Side-chain swaps in a minibinder against a RuvABC endonuclease subunit

The chemical problem at this site was to cover a mixed surface, where nonpolar side chains lay among charged groups and stretches of exposed backbone. Burying the former is generally favorable, whereas every polar group taken away from water needs a new partner. The target was the endonuclease subunit of the Holliday junction resolvasome RuvABC from Microbacteriaceae, possibly a single domain of it, and the binder was a 67-residue miniprotein. All structures and changes in binding were computed, and none was measured.

Target sequence: MLVTGLDLSLTGSGVVTIRRTTEGWRFAKHLVESKSLPKGASLEQWAARQVSIADQVIAATPPGLIVIEAPSHGSKFGNPHERAGVWWRVVHALVARGDRIASVSPATRAKYATGSGTAKKPAVVAALRESIPAAAITDHNLADALALAALGWRHLGVPVEASIGAKQLEACRAVRWPHNGGEKSW

Starting binder sequence: VVPPRTQRAIRRNSAALADRLRAALPPGATLDKQIIDPDGDIVTVYAKYKIDGKLDWIRLPPYRLPA

Co-folded model of the target and the binder:
Amino acid sequence: MLVTGLDLSLTGSGVVTIRRTTEGWRFAKHLVESKSLPKGASLEQWAARQVSIADQVIAATPPGLIVIEAPSHGSKFGNPHERAGVWWRVVHALVARGDRIASVSPATRAKYATGSGTAKKPAVVAALRESIPAAAITDHNLADALALAALGWRHLGVPVEASIGAKQLEACRAVRWPHNGGEKSW
Amino acid sequence: VVPPRTQRAIRRNSAALADRLRAALPPGATLDKQIIDPDGDIVTVYAKYKIDGKLDWIRLPPYRLPA
């Protein structure tokens, strides 16, 4: 089983895949970066940017269990339609591929990583370096994706973390996990 | 942690696993990456391949390693 955590954005999307190996856990980390478009960019330029981000994310995401962060209620100053466009293009592609997908709120992801749903990025990085030192996470864009992937492994009953808190378990139980039925008839 | 016994079984069956992957890839595809994911004596192979300038993934059905 492969579990991939996805934290999508227009400028820096985190993709982290965790798998078991003969040596323990392996962490594949990929950051999809995209430059902002200039003011007055055409519709075609915006569409091409969304396609480029989504295609790179999909190419970095092997089949398996996908744990994706839900769109934030975030800044009105970003391009919320374009962010949602990337998000749904990725989701549509992964569903069409037959992946199981769970959507996780930013607060639930933060609570799983740290025990606090309001924890900020430095606290998330610090907590994951302590609980999953083998991942060697230093980048906050990848830290959120790591937390999501680790959350998926806990759902599968094989936790990655060296340590665990009761509030982290509560966060895992709050997730609406995908059903296994019908997807595989073998 | 996957036992050393499983590692040896994968090595013994490497030709069969390669043949299964070759048969599953679309014609004209080139292999970019392979992941062999064991669970006991069952392995699942994942492959990232390139065809016509596009990258895609395939997951092969679970395969029981011979004794």
């Amino acid at each position: 089983m492969l579990v991939t955590g996805l934290d999508l954005s227009l400028t820096g999307s985190g993709v982290v895949t965790i798998r078991r190996t003969t040596e323990g856990w392996r962490f594949a980390k990929h950051l999809v970066e995209s430059k902002s478009l200039p003011k007055g960019a055409s519709l075609e330029q915006w569409a091409a940017r969304q396609v480029s981000i989504a295609d790179q994310v999909i190419a970095a995401t092997p089949p398996g269990l996908i744990v994706i962060e839900a769109p934030s209620h975030g800044s009105k100053f970003g391009n919320p339609h374009e962010r949602a466009g990337v998000w749904w293009r990725v989701v549509h592609a992964l569903v069409a591929r037959g992946d199981r997908i769970a959507s996780v709120s930013p607060a639930t992801r933060a609570k799983y990583a740290t025990g606090s749903g309001t924890a900020k990025k430095p606290a998330v990085v610090a907590a994951l370096r302590e609980s999953i030192p083998a991942a060697a996470i230093t980048d906050h864009n990848l830290a959120d994706a790591l937390a999501l992937a680790a959350l998926g492994w806990r759902h599968l009953g094989v936790p990655v973390e060296a340590s665990i808190g009761a509030k982290q378990l509560e966060a895992c139980r709050a997730v609406r996990w995908p059903h296994n039925g019908g997807e595989k008839s073998w | 942690v996957v036992p050393p016994r499983t590692q040896r079984a994968i090595r013994r069956n490497s030709a069969a696993l390669a043949d299964r992957l070759r048969a599953a890839l679309p014609p004209g595809a080139t292999l970019d990456k392979q992941i062999i994911d064991p669970d006991g004596d069952i392995v699942t192979v994942y492959a990232k391949y390139k065809i016509d300038g596009k990258l895609d993934w395939i997951r092969l059905p679970p395969y029981r390693l011979p004794a």

In the starting model, the binder's N-terminal Val1 and Val2, with Gln7 of its first helix, lay against the target loop around Thr22. Three binder strands supplied the other contacts, reaching the target's Met1, Leu2 and Arg19, the helical Ala59, and the loop from Thr61 to Pro63. Each design was made from the incumbent, the best sequence up to that point, and compared with it. Swaps are always in the binder.

Given Q7L/I35E/D37S, the model expected greatly diminished binding, and it could not place the binder reliably. Gln7 had touched the target's Thr22, Ile35 had rested on its Leu2 and Arg19, and Asp37 had hydrogen-bonded to the backbone of its Met1. A charged glutamate at a nonpolar contact and a serine too short to stand in for aspartate were both plausible causes, but they could not be separated. The starting design stayed.

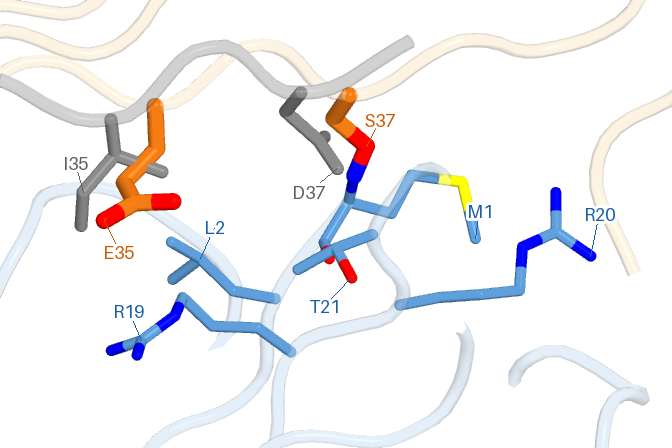
The D37S and I35E swaps near the target's Met1, Leu2 and Arg19, with old side chains in gray, new ones in orange and target residues in blue. The close-ups each come from a single predicted structure, whose polar contacts are dashed; the discussion ignores those that don't recur across predictions.

V1K/K48V left the predicted hold on the target far looser, again without a trustworthy pose, and was dropped. Val1 had lain against the target's Thr22, while Lys48, on the second strand, had both touched the target's Ala59 and hydrogen-bonded to its backbone. Valine has no side-chain donor and little reach, so it could not have made that bond. The added charge at position 1 may also have mattered.

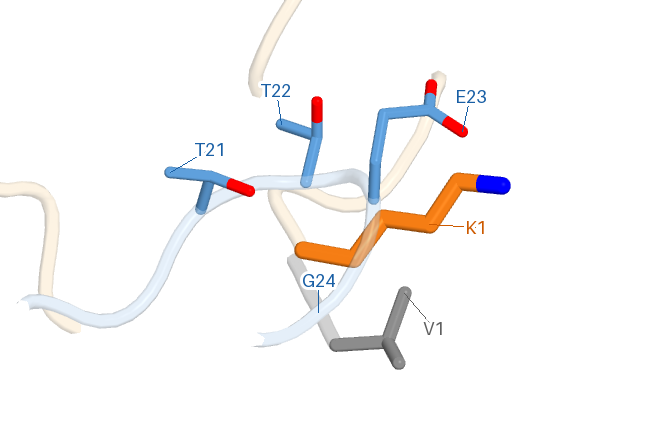
V1K overlaid on the earlier design's pose, beside the target's Thr21, Thr22 and Glu23.

Once the V1L/I35T variant was considered, binding was expected to decrease sharply, and no dependable complex emerged. Leucine kept the nonpolar character of Val1, next to the target's Thr22. Threonine made position 35 smaller and more polar where isoleucine had covered the target's Leu2 and Arg19. As in the glutamate variant, losing that cover was a reasonable but untested explanation. The incumbent was unchanged.

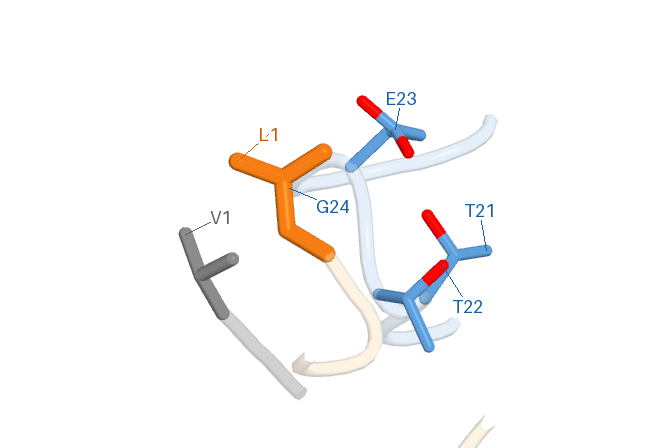
V1L superimposed on the earlier design's pose, with the target's Thr21, Thr22 and Glu23.

According to the prediction, K48R/D56N made the binder better at holding the target, and this design became the incumbent. Arg48 kept the hydrogen bond to the backbone of the target's Ala59, though not the lysine's packing against it. A guanidinium group offers several donors and may have suited a backbone carbonyl better. Neither Asp56 nor Asn56, on the third strand, had a lasting target contact here, so the contacts did not reveal which swap helped.

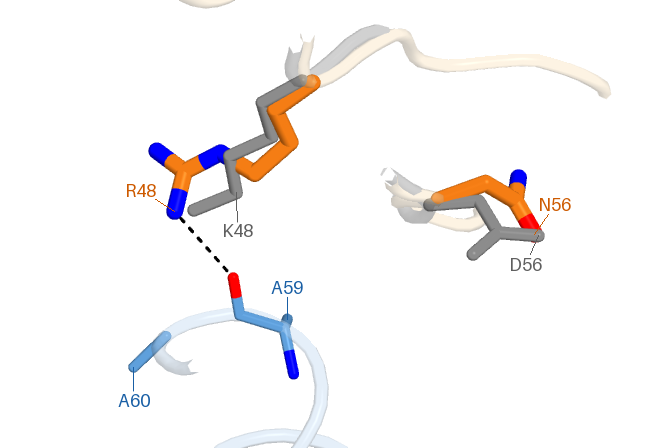
K48R and D56N, shown with the target's Ala59 and Ala60.

Given V2A/P66K, predicted binding improved, and both swaps were carried forward. Val2 had sat against the target's Thr22, which the smaller Ala2 only grazed. Position 66, in the binder's C-terminal tail, stayed clear of the target as either proline or lysine. No new contact explained the gain.

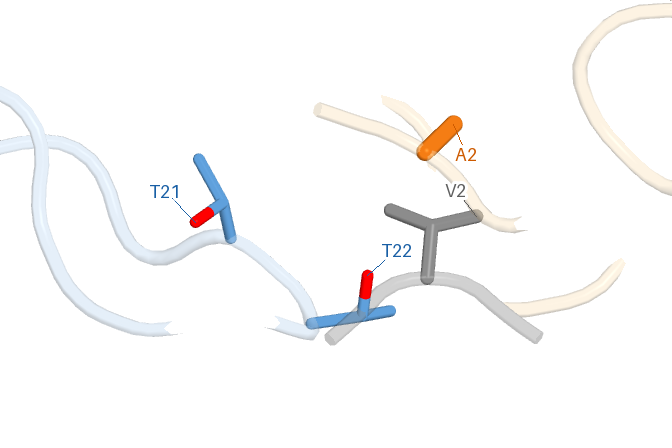
V2A next to the target's Thr21 and Thr22.

I36Q/R48L left the modelled hold far looser than the incumbent's and was discarded. Ile36 had only brushed the target's Arg19, and Gln36 gained a backbone hydrogen bond to it. Leu48 lay against the target's Ala59 but could not replace the arginine's hydrogen bond. Elsewhere, the binder's Ile35 met the target's Pro62 and the binder's Arg59 left Pro63, suggesting a shifted fit. Together with the valine variant, this hinted that position 48 needed a donor, although neither swap there was made alone.

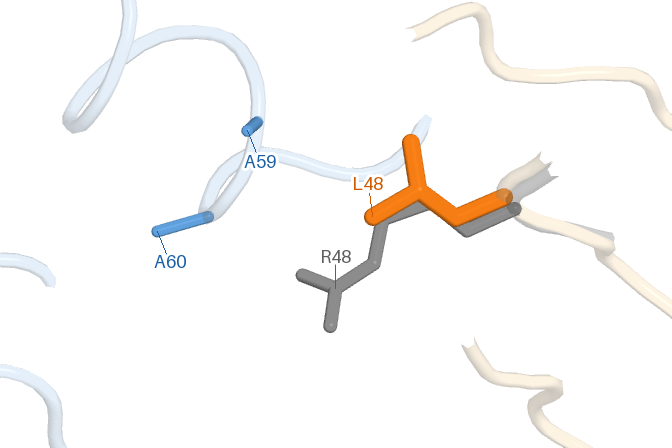
R48L beside the target's Ala59 and Ala60.

With V1H/I51L, binding was expected to stay about level, and the incumbent was kept. Val1 had by then only skimmed the target's Thr21, Thr22, Glu23 and Arg26. His1 settled against Thr21 and Arg26, hydrogen-bonded to Arg26, and made a backbone hydrogen bond with Thr22. Position 51 had no persistent target contact before or after. The extra contacts brought no net predicted benefit, perhaps because bonds at an exposed, mobile terminus do little more than replace bonds to water.

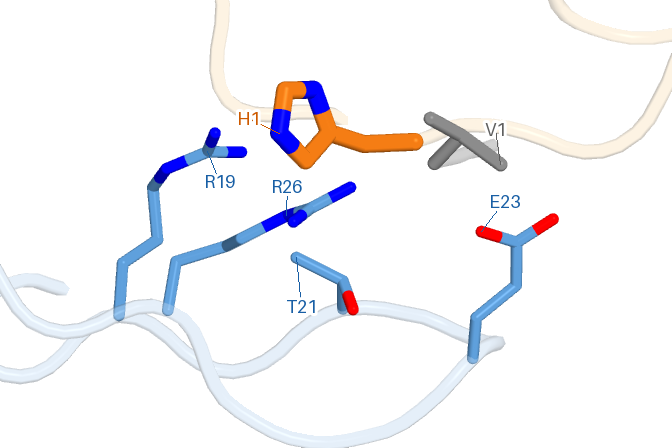
V1H among the target's Arg19, Thr21, Glu23 and Arg26.

According to the prediction, V1T/D37R made the binder far worse at holding the target, leaving its placement uncertain. Val1 had contributed only glancing contacts. Asp37, at the end of the first strand, had in the incumbent a hydrogen bond to the backbone of the target's Met1, as well as packing and a salt bridge with its Arg19. Arginine would have set one positive charge against another, which made the reversal the likelier cause. Neither swap was retained.

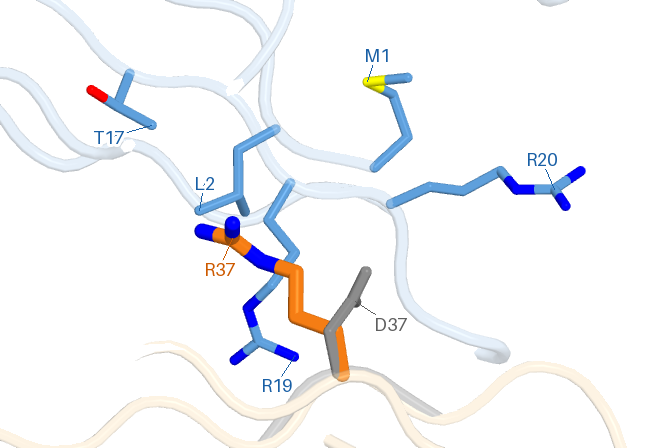
D37R laid onto the earlier design's pose, near the target's Met1, Leu2 and Arg19.

Given V1H/A2V/L55M, the model expected diminished binding, so the incumbent stood. His1 replaced the valine's light touches with a backbone hydrogen bond to the target's Thr22 and contact with its Glu23. The restored Val2 made no stable contact, whereas Ala2 had at least grazed Thr22. Met55, on the third strand, rested on the target's Ala59 as leucine had. These small differences did not clearly account for the decline.

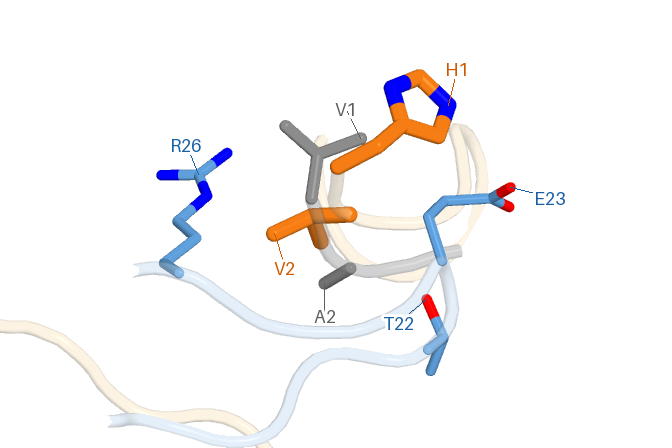
V1H and A2V with the target's Thr22, Glu23 and Arg26.

V1H/L21V/L55M left the predicted hold tighter, and this design became the incumbent. His1 again made the backbone hydrogen bond to the target's Thr22, and Met55 again covered its Ala59. Position 21, in the binder's first helix, was away from the target as either leucine or valine. New contacts appeared on both sides of Met55: the binder's Lys54 formed a salt bridge with the target's Asp55, at the price of approaching the like-charged Arg89, and the binder's Asn56 hydrogen-bonded to the target's Arg97.

Since the preceding design also carried His1 and Met55, the difference lay in having Ala2, Val21 or both. One possible reading was that a subtle change within the binder had seated its third strand more closely against the target.

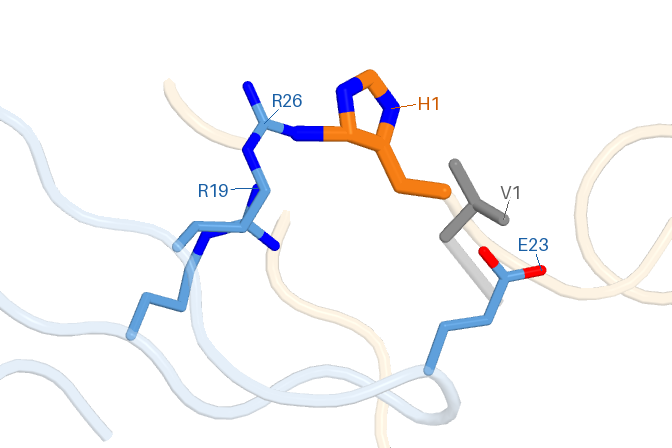
V1H shown with the target's Arg19, Glu23 and Arg26.

Once the A9K/S14T variant was considered, binding was expected to remain about level with the incumbent. Both positions lay in the binder's first helix, and neither held a contact with the target before or after. The added charge and methyl group apparently had little to act on, and the swaps were not kept.

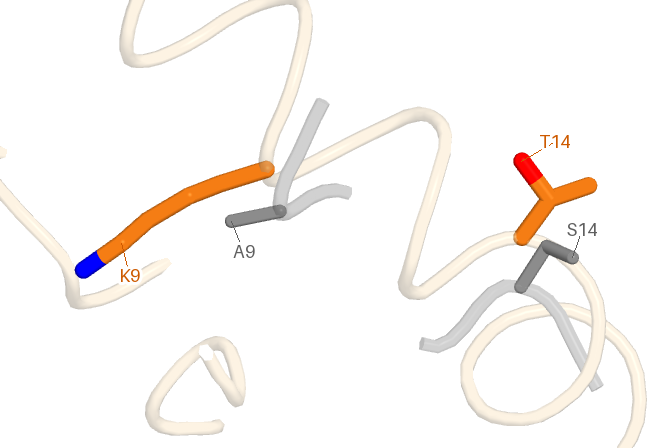
A9K and S14T, with no target residue near enough to be drawn.

According to the prediction, Y46W/K54Q made the binder much worse at holding the target, and it was set aside. Trp46 kept the tyrosine's contacts with the target's Leu2 and Pro63 and added a hydrogen bond to the Pro63 backbone. Neutral Gln54, however, lost the lysine's salt bridge and only brushed the target's Asp55. The binder's Asn56 also let go of Arg97, and its Arg59 of Pro63. Either the missing charge or the bulkier ring might have unseated the third strand, and the new hydrogen bond did not compensate.

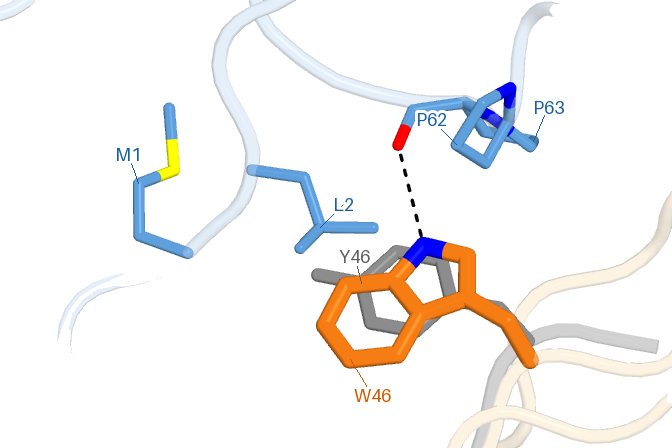
Y46W against the target's Met1, Leu2, Pro62 and Pro63.

Given H1Q/N56S, predicted binding was diminished, and the incumbent remained. Gln1 lost the histidine's backbone hydrogen bond to the target's Thr22 and made only slight contact with Glu23. Ser56 lost the asparagine's bond to the target's Arg97, perhaps for lack of reach. The binder's Lys54 also moved away from both its salt-bridge partner Asp55 and the like-charged Arg89. With two separate regions weakened, neither swap could be singled out.

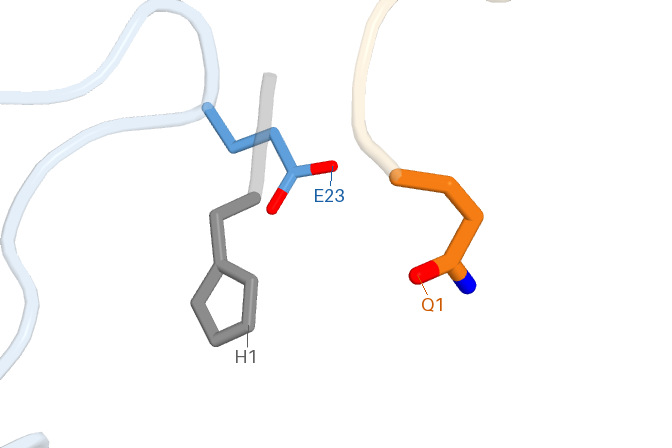
H1Q near the target's Glu23, with the old binder laid onto the new pose.

H1V/M55L left the modelled hold looser and was not adopted. Val1 returned to skimming the target loop without the bond to Thr22, and Leu55 lay on the target's Ala59 as methionine had. The binder's Asn56 lost its bond to Arg97, even though its Arg59 gained one to the backbone of the target's Ser185 and its Lys54 drew away from Arg89. Because this design restored two earlier residues while keeping Val21, it showed that His1, Met55 or the pair contributed to the prediction in this background.

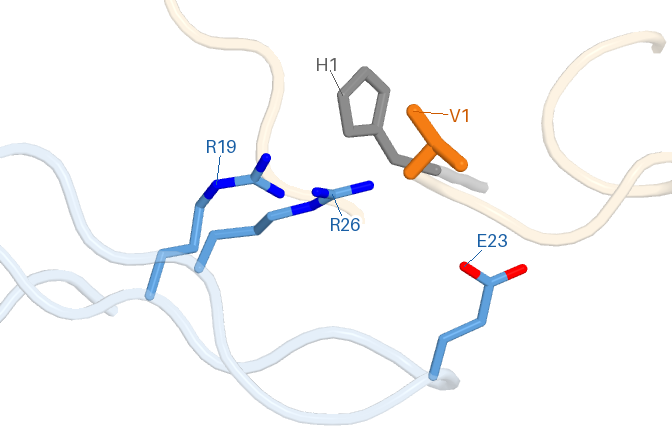
H1V alongside the target's Arg19, Glu23 and Arg26.

With D37F/W57E/I58F, binding was expected to decrease greatly, and the model found no reliable arrangement. Phenylalanine could supply neither Asp37's hydrogen bond to the target's Met1 nor its salt bridge with Arg19. Trp57 had spread across the target's Thr61, Pro62 and Pro63 while hydrogen-bonding to the Ala59 backbone, and glutamate offered neither a broad ring nor a side-chain donor. Ile58 had only grazed Pro63. The first two swaps seemed the likelier causes, and all three were dropped.

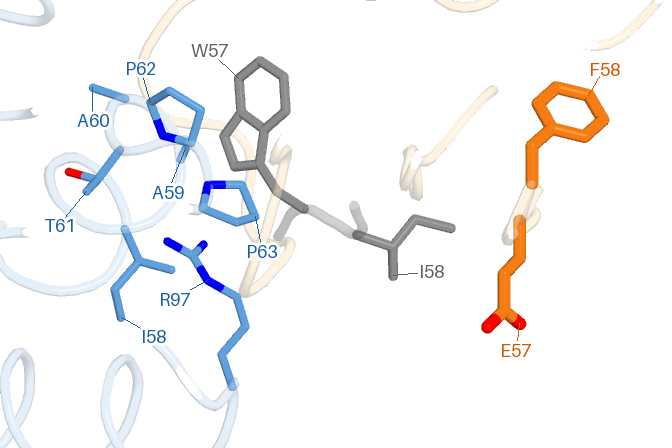
W57E and I58F overlaid on the earlier design's pose, with the target's Ala59, Thr61, Pro62, Pro63 and Arg97.

The best design overall was therefore the one produced by V1H/L21V/L55M, which carried V1H/V2A/L21V/K48R/L55M/D56N/P66K relative to the start. It was predicted to bind far better than the starting design, and its interface was modelled with confidence.

Final binder sequence: HAPPRTQRAIRRNSAALADRVRAALPPGATLDKQIIDPDGDIVTVYARYKIDGKMNWIRLPPYRLKA

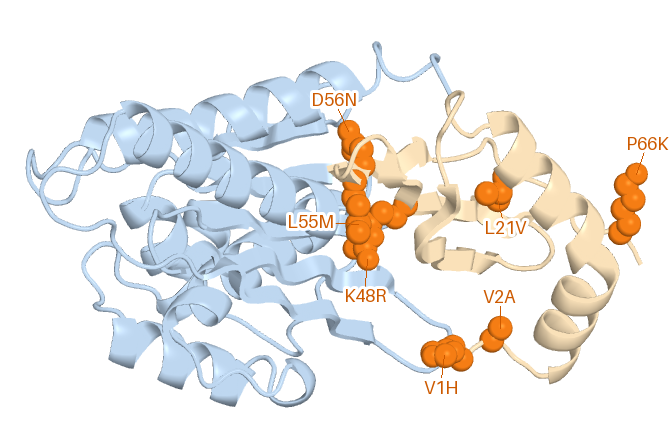
The whole final complex, with the target in pale blue, the binder in pale orange and side chains that differ from the start as orange spheres.

For this target, the predictions favored a binder whose strands combined nonpolar cover with well-placed polar partners, though every swap was made in company and individual roles remained inferences. Position 37 suited a carboxylate, facing the target's Met1 backbone and Arg19. Position 48 suited a long donor such as arginine, reaching the Ala59 backbone. Trp57 served that backbone too and, with Tyr46 and Arg59, covered the target surface around Pro63. The binder's Lys54, Met55 and Asn56 offered a positive charge to the target's Asp55, a flexible nonpolar chain to Ala59 and an amide to Arg97. At the N-terminus, histidine followed by alanine was favored, but histidine's value depended on the rest of the sequence.

The predictions disfavored designs that removed or reversed the charge at binder position 37, put an aliphatic residue at 48 or a polar one at 35, replaced Trp57 with an acid, or enlarged 46 while neutralizing 54. They gave no reason to accept a new hydrogen bond at the expense of those established contacts.